# Side-chain replacements in a minibinder against a Klebsiella pneumoniae phosphatase

The starting design was a 94-residue minibinder that rested its second and third helices against a protein-tyrosine-phosphatase from Klebsiella pneumoniae. All structures and binding outcomes described here were computed predictions, not measurements.

Target sequence: MFESILVVCTGNICRSPIGERYMRSVLPNKKIDSAGTGALIDHEADAQAKKIAKMNGLSLEGHLGRQLTPAMARQYDLILVMERIHLEQIGRIAPEVRGKTMLFGHWLNQKDIPDPYKKSDEAFAEVYKLIHQAGQQWLNKLGK

Starting binder sequence: SLSRRDRRALREKIRRTLPRFRRVRPRRRGRRPSAAVERFVRVYAEARTLDQRLWTAATFLELTGDDDDPDAVAADAEPAARALASVLDELDAE

The predicted pose of the binder on its target:
């Protein structure tokens, strides 16, 4: 029974804020937060991420980046990471949580969700679609 | 670390689930196991501590549900069954 979920990418400004806010919107009874493995601490979500999320009815307002730590990771029942490199980074940062760490794209044939940083609006739209599709699968598994 | 309550729940869930993996016949050639089964076998093999093994098993069982496709499980059912049986043995020892 997963009552708390942490969504993780590198910077905690482009991908994991979208994943956090989508998952929170469809699982309102769970604690859902995000963090970065090399976070831009206290930065707002990326402007292009905010734009694509807003176009799809999802607000990233109020998001501030925060650094993943072992203590933080232990507070969550499930950790969802954007890419395989993040699995490796979790193994170094907080090896004790590896067994509860999965790819956000696990149900999309274990797909990495690519980093759209410094890329086109189309790249952000594609990443949003992947996060939305993967999040719908997580809803099916976690929503009952 | 999993709480005492969560360990009890895990033990009961393994007992309900393990026979399903033992009933699947190994005659299913070319069948790809489910993504959840593939992950479980891999991550369990990498676990180095009891706590990591318990969390790996708990995560797997929470996500597979009761309606797993037997054909998807058949190709790797024995490694998953052995891993779950090993977790059960460790839980029974505490």
């Amino acid at each position: 029974m997963f009552e708390s979920i942490l969504v993780v990418c590198t910077g905690n400004i482009c991908r994991s804020p979208i994943g956090e806010r989508y998952m929170r919107s469809v699982l309102p009874n769970k604690k859902i937060d995000s963090a970065g493995t090399g976070a831009l601490i206290d930065h707002e979500a990326d402007a292009q991420a905010k734009k694509i999320a807003k176009m799809n009815g999802l607000s990233l307002e109020g998001h501030l980046g925060r650094q993943l730590t072992p203590a933080m990771a232990r507070q969550y029942d499930l950790i969802l990471v954007m890419e395989r490199i993040h699995l490796e980074q979790i193994g170094r940062i907080a090896p004790e949580v590896r067994g509860k760490t999965m790819l956000f794209g696990h149900w999309l044939n274990q797909k990495d969700i690519p980093d759209p940083y410094k890329k086109s609006d189309e790249a952000f739209a594609e990443v949003y679609k992947l996060i939305h599709q993967a999040g719908q699968q997580w809803l099916n598994k976690l929503g009952k | 670390s999993l709480s005492r309550r969560d360990r009890r729940a895990l033990r009961e869930k393994i007992r309900r689930t393990l026979p399903r993996f033992r009933r699947v016949r190994p005659r299913r050639r070319g069948r790809r196991p489910s993504a959840a089964v593939e992950r479980f076998v891999r991550v369990y093999a990498e676990a180095r501590t009891l706590d990591q093994r318990l969390w790996t098993a708990a995560t797997f069982l929470e996500l597979t549900g009761d309606d797993d496709d037997p054909d998807a499980v058949a190709a790797d059912a024995e490694p998953a069954a052995r891993a779950l049986a090993s977790v059960l043995d460790e839980l029974d020892a505490e």

Binder helix 2 lay along the target segment from Arg98 to Met102. Helix 3 met the same region and extended to the target's Met1, Phe2 and Trp138. Each mutant was compared with the parent sequence, meaning the best design at that point.

## Helix 2 and helix 3 along the target's Arg98 to Met102 segment

The first mutant changed binder valine 43, which lay against target Arg98, to arginine. Predicted affinity was much lower. No reliable binding pose emerged, possibly because the replacement brought two positive charges together.

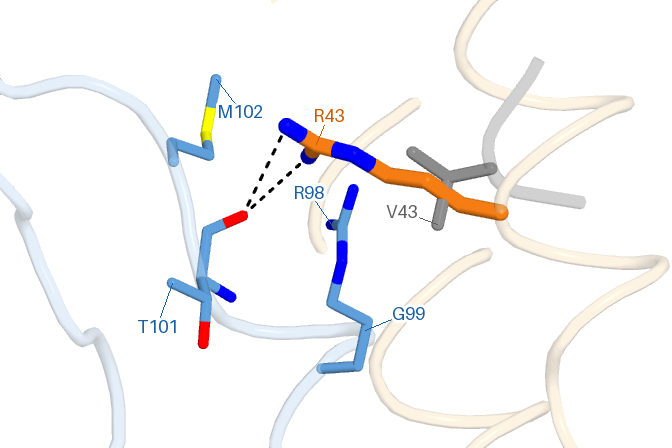
Valine 43 to arginine, with the old side chain in gray, the new one in orange, and target Arg98, Gly99, Thr101 and Met102 in blue. Here and below, any dashes link polar atoms that lie close in one sampled model; the text counts only contacts that most of the models share.

Binder arginine 39 was changed to threonine. The arginine had hydrogen-bonded to the target backbone at Gly99 and Thr101, touched Met102 and sat near the like-charged Arg98. The replacement was predicted to impair binding. The mutant's placement was uncertain, and threonine may have been too short to reach that backbone.

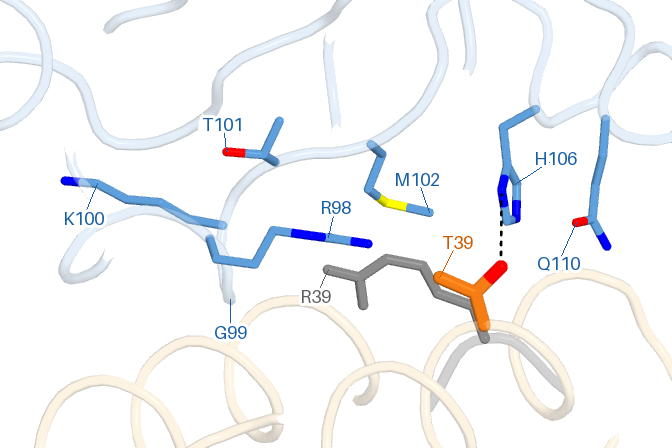
Arginine 39 to threonine, beside target Arg98, Gly99, Thr101 and Met102.

Binder threonine 59, which contacted target Phe2 and Met102 and hydrogen-bonded to the Gly99 backbone, was changed to arginine. This was predicted to be severely damaging. The complex could not be modelled with confidence, suggesting that a long, charged side chain did not fit this largely nonpolar site.

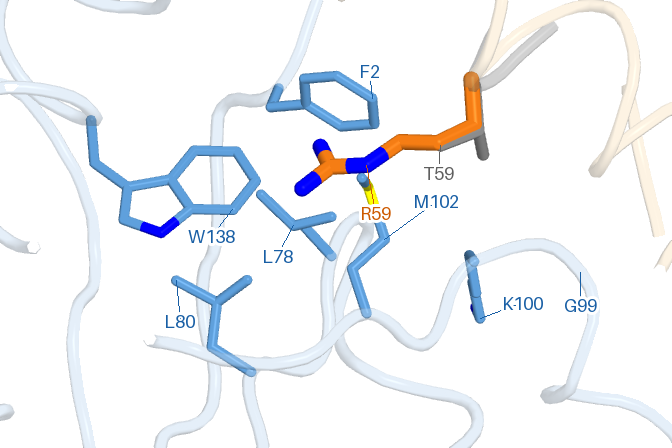
Threonine 59 to arginine, among target Phe2, Leu78, Gly99 and Met102.

Another mutant changed arginine 39 to lysine, at the binder position that bonded to the target backbone near Arg98. Predicted affinity was higher, and this became the parent sequence. Lys39 kept only the hydrogen bond to target Thr101 and no longer sat close to Arg98, so it may have eased repulsion while preserving reach. Elsewhere, binder Leu2, Trp55 and Thr56 gained contacts with target Met1, Phe2 and Gly99, respectively, while binder Thr59 lost target Phe2 and binder Leu63 lost target Trp107.

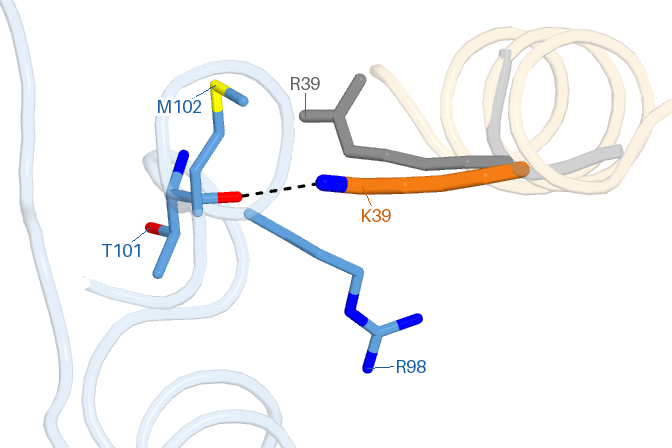
Arginine 39 to lysine, with target Arg98, Thr101 and Met102.

## Contacts at the target's N-terminus and Thr101

In binder helix 1, aspartate 6, which touched target Met1, was changed to alanine. The replacement was predicted to impair binding greatly. No dependable pose was found, an effect that the contact with Met1 did not readily explain.

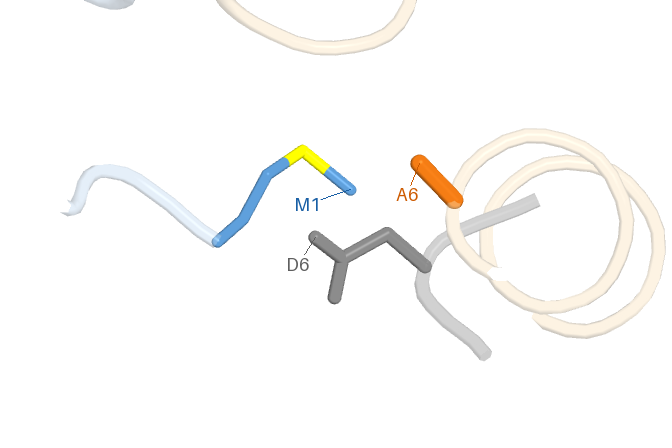
Aspartate 6 to alanine, next to target Met1.

Binder alanine 58, which only grazed target Met1 and Phe2, was changed to arginine. Predicted affinity fell far below that of the parent sequence. The binder had no well-defined placement, so the contacts could not show why arginine was unfavorable in this mutant.

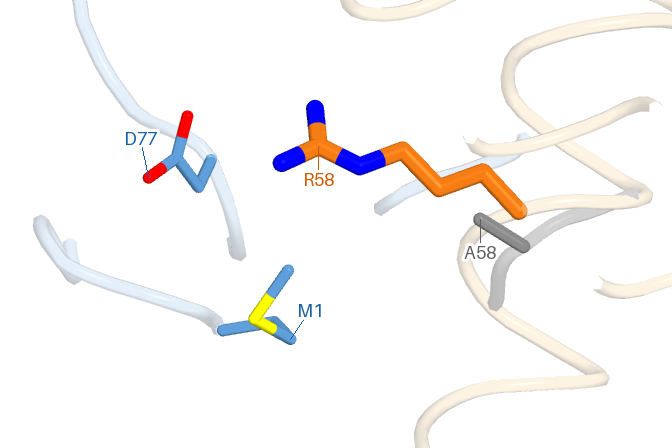
Alanine 58 to arginine, with target Met1 and Asp77.

Changing binder lysine 39 to proline replaced the residue that hydrogen-bonded to the backbone of target Thr101. This was predicted to be highly damaging, and the pose became uncertain. Proline cannot donate a hydrogen bond and may also have distorted helix 2.

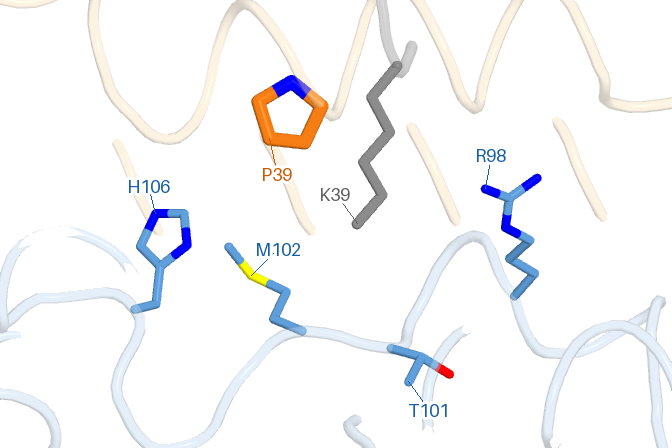
Lysine 39 to proline, near target Arg98, Thr101, Met102 and His106.

Binder alanine 58, with its marginal approach to target Met1 and Phe2, was next changed to glycine. The mutant had much lower predicted affinity and no convincing pose. Glycine favors helices far less than alanine does, so helix 3 may have been destabilized.

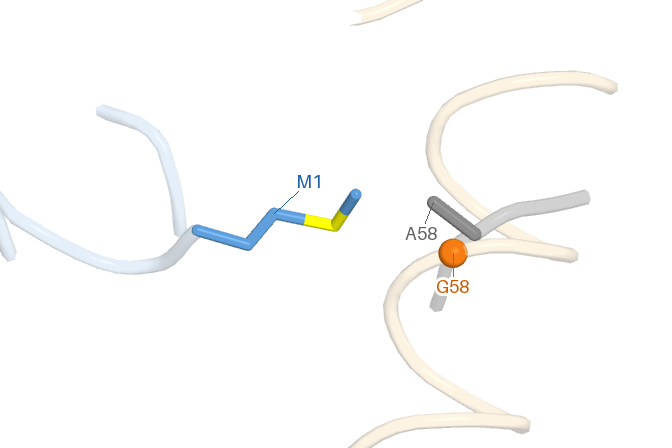
Alanine 58 to glycine, beside target Met1.

## Helix 3 beside the target's Glu96

Binder glutamine 52, which rested against target Glu96, was changed to histidine. Binding was predicted to be strongly impaired. No trustworthy arrangement was obtained, perhaps because a rigid ring could not reproduce the fit of the flexible amide side chain.

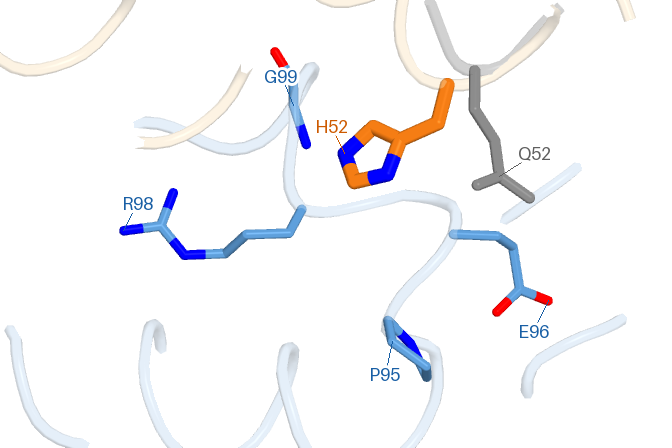
Glutamine 52 to histidine, with target Pro95, Glu96, Arg98 and Gly99.

At the same contact with target Glu96, binder glutamine 52 was changed to arginine. Predicted affinity was again far lower, and the pose was unresolved. Although arginine could in principle pair with the glutamate, its bulk or the target's nearby Arg74 and Arg98 may have outweighed that attraction.

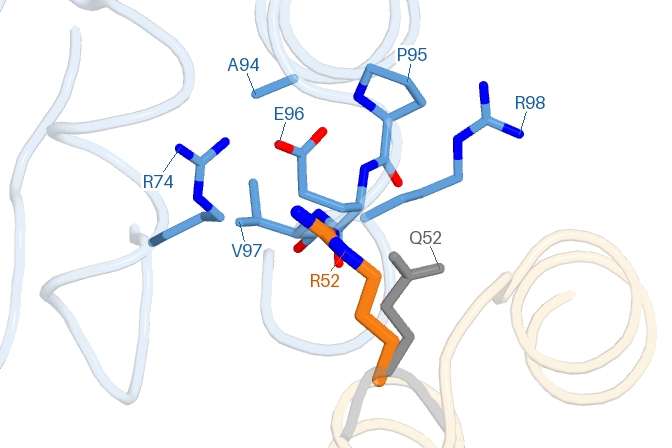
Glutamine 52 to arginine, near target Arg74, Glu96 and Arg98.

## Helix 3 across the target's Met1, Phe2, Asp77 and Gly99

Binder tryptophan 55, then in contact with target Met1, Phe2, Asp77 and Lys100, was changed to histidine. The replacement was predicted to be very damaging. The binder could not be placed reliably, probably because the smaller, more polar ring could not cover the same surface.

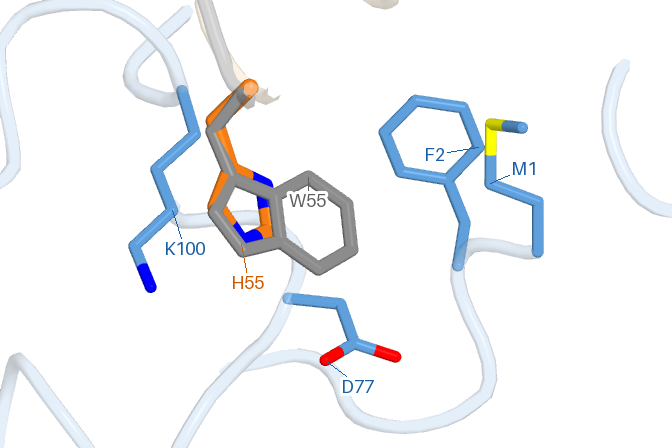
Tryptophan 55 to histidine, among target Met1, Phe2, Asp77 and Lys100.

Binder glutamate 62, which leaned on target Phe2, was changed to aspartate. Predicted affinity dropped sharply, and no clear pose remained. Aspartate keeps the charge but is a methylene shorter, so it plausibly offered less nonpolar surface to the target's ring.

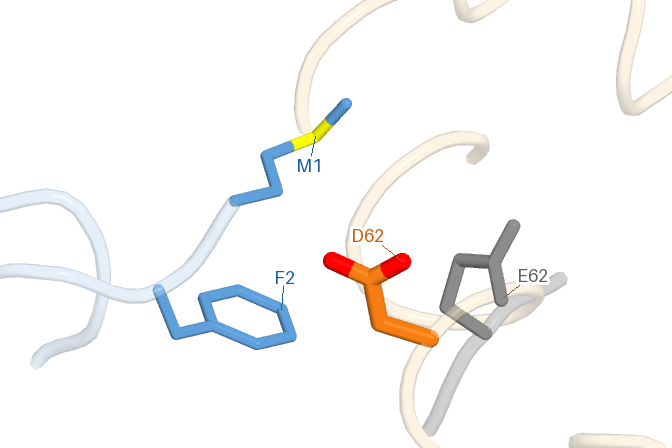
Glutamate 62 to aspartate, beside target Met1 and Phe2.

The same neighbor of target Phe2, binder glutamate 62, was then changed to phenylalanine. This was predicted to improve binding and joined Lys39 in the parent sequence. Phe62 contacted both Met1 and Phe2 of the target, and its hydrophobic ring probably suited them better than a carboxylate had.

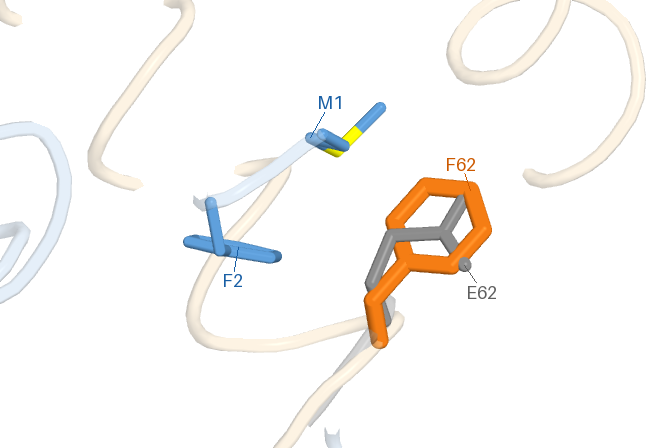
Glutamate 62 to phenylalanine, beside target Met1 and Phe2.

In this parent sequence, binder alanine 58 still made only glancing contact with target Met1 and Phe2, and it was again changed to arginine. The replacement was predicted to be advantageous and was carried forward. Arg58 lay against target Met1, Phe2 and Asp77, forming a salt bridge with Asp77 and a hydrogen bond to its backbone. Binder Trp55 exchanged target Phe2 and Asp77 for Arg74, and binder Leu2 lost target Met1.

The two Arg58 mutants differed only at position 62, so the effect of the arginine depended on that neighbor. One helical turn away, Glu62 may have drawn the arginine aside or disfavored the approach to target Asp77, whereas Phe62 may have steadied the local packing.

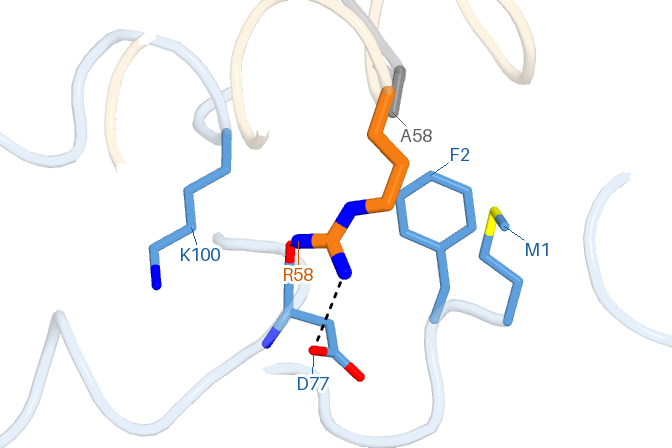
Alanine 58 to arginine, with target Met1, Phe2, Asp77 and Lys100.

Binder phenylalanine 62, seated against target Met1 and Phe2, was changed to tyrosine. Predicted affinity was much lower. Tyr62 kept the same partners, but the salt bridge from binder Glu46 to target Arg98 was lost, and binder Lys39 and Arg42 came close to that arginine's like charge. Binder Asp6 also lost target Met1, and binder Trp55 traded target Arg74 for Asp77. The added hydroxyl may have shifted the binder into a poorer arrangement of charges, although the local contacts did not show how.

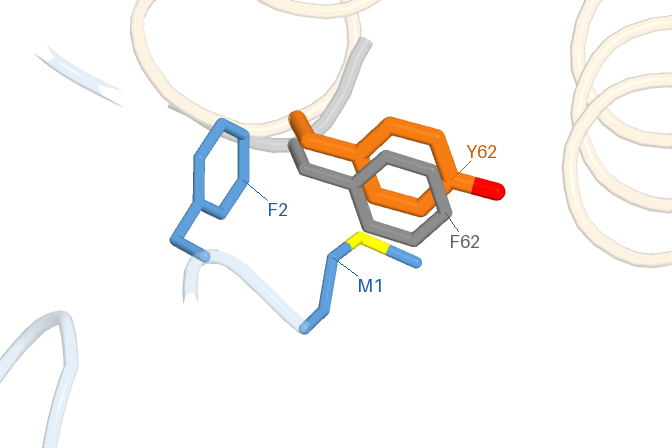
Phenylalanine 62 to tyrosine, beside target Met1 and Phe2.

Binder threonine 56, which sat against target Gly99, was changed to histidine. This was predicted to impair binding severely, and the binder's position was left in doubt. Glycine lets a helix approach closely, which may have left no room for an imidazole ring.

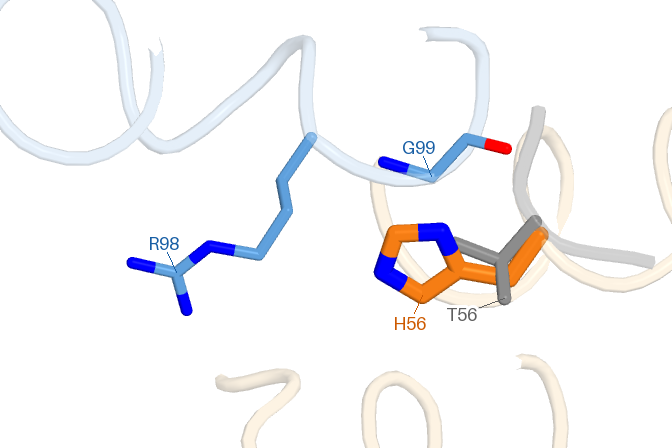
Threonine 56 to histidine, near target Arg98 and Gly99.

## The whole interface

The best design combined arginine 39 to lysine, glutamate 62 to phenylalanine and alanine 58 to arginine. Its predicted affinity was far higher than that of the starting design, and its interface was modelled with confidence.

Final binder sequence: SLSRRDRRALREKIRRTLPRFRRVRPRRRGRRPSAAVEKFVRVYAEARTLDQRLWTARTFLFLTGDDDDPDAVAADAEPAARALASVLDELDAE

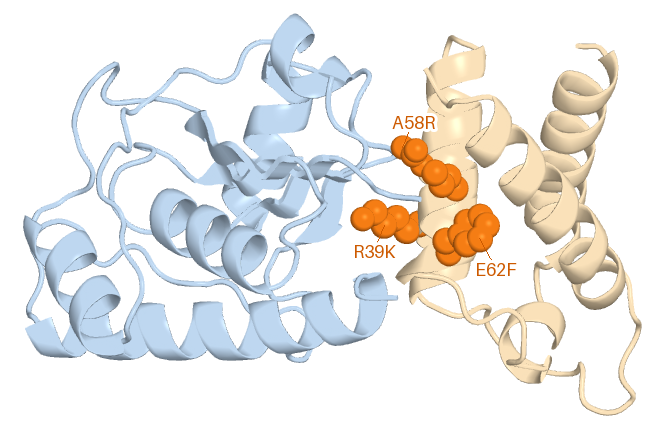
The final complex, with the target in pale blue, the binder in pale orange and the side chains that differ from the start as orange spheres.

The predictions favored an interface carried mainly by binder helix 3. They preferred phenylalanine at 62 against target Met1 and Phe2, a broad tryptophan ring at 55 against target Arg74 and Lys100, and arginine at 58 paired with target Asp77, provided Phe62 was present. Compact threonines at 56 and 59 suited target Gly99, and a neutral glutamine at 52 suited target Glu96. Beyond that helix, they favored lysine at 39 reaching the target's Thr101 backbone, a small nonpolar valine at 43 and aspartate at 6. Binder Glu46 paired with target Arg98, and binder Leu63 occupied the target's hydrophobic patch around Phe2, Leu78, Met102 and Trp138, though neither position was varied.

The predictions disfavored arginine near target Arg98, bulky side chains facing target Gly99, and proline or glycine at the helical positions tested. They also weighed against threonine at 39, histidine at 52 or 55, and aspartate or tyrosine at 62, where even a methylene or a hydroxyl made a large difference.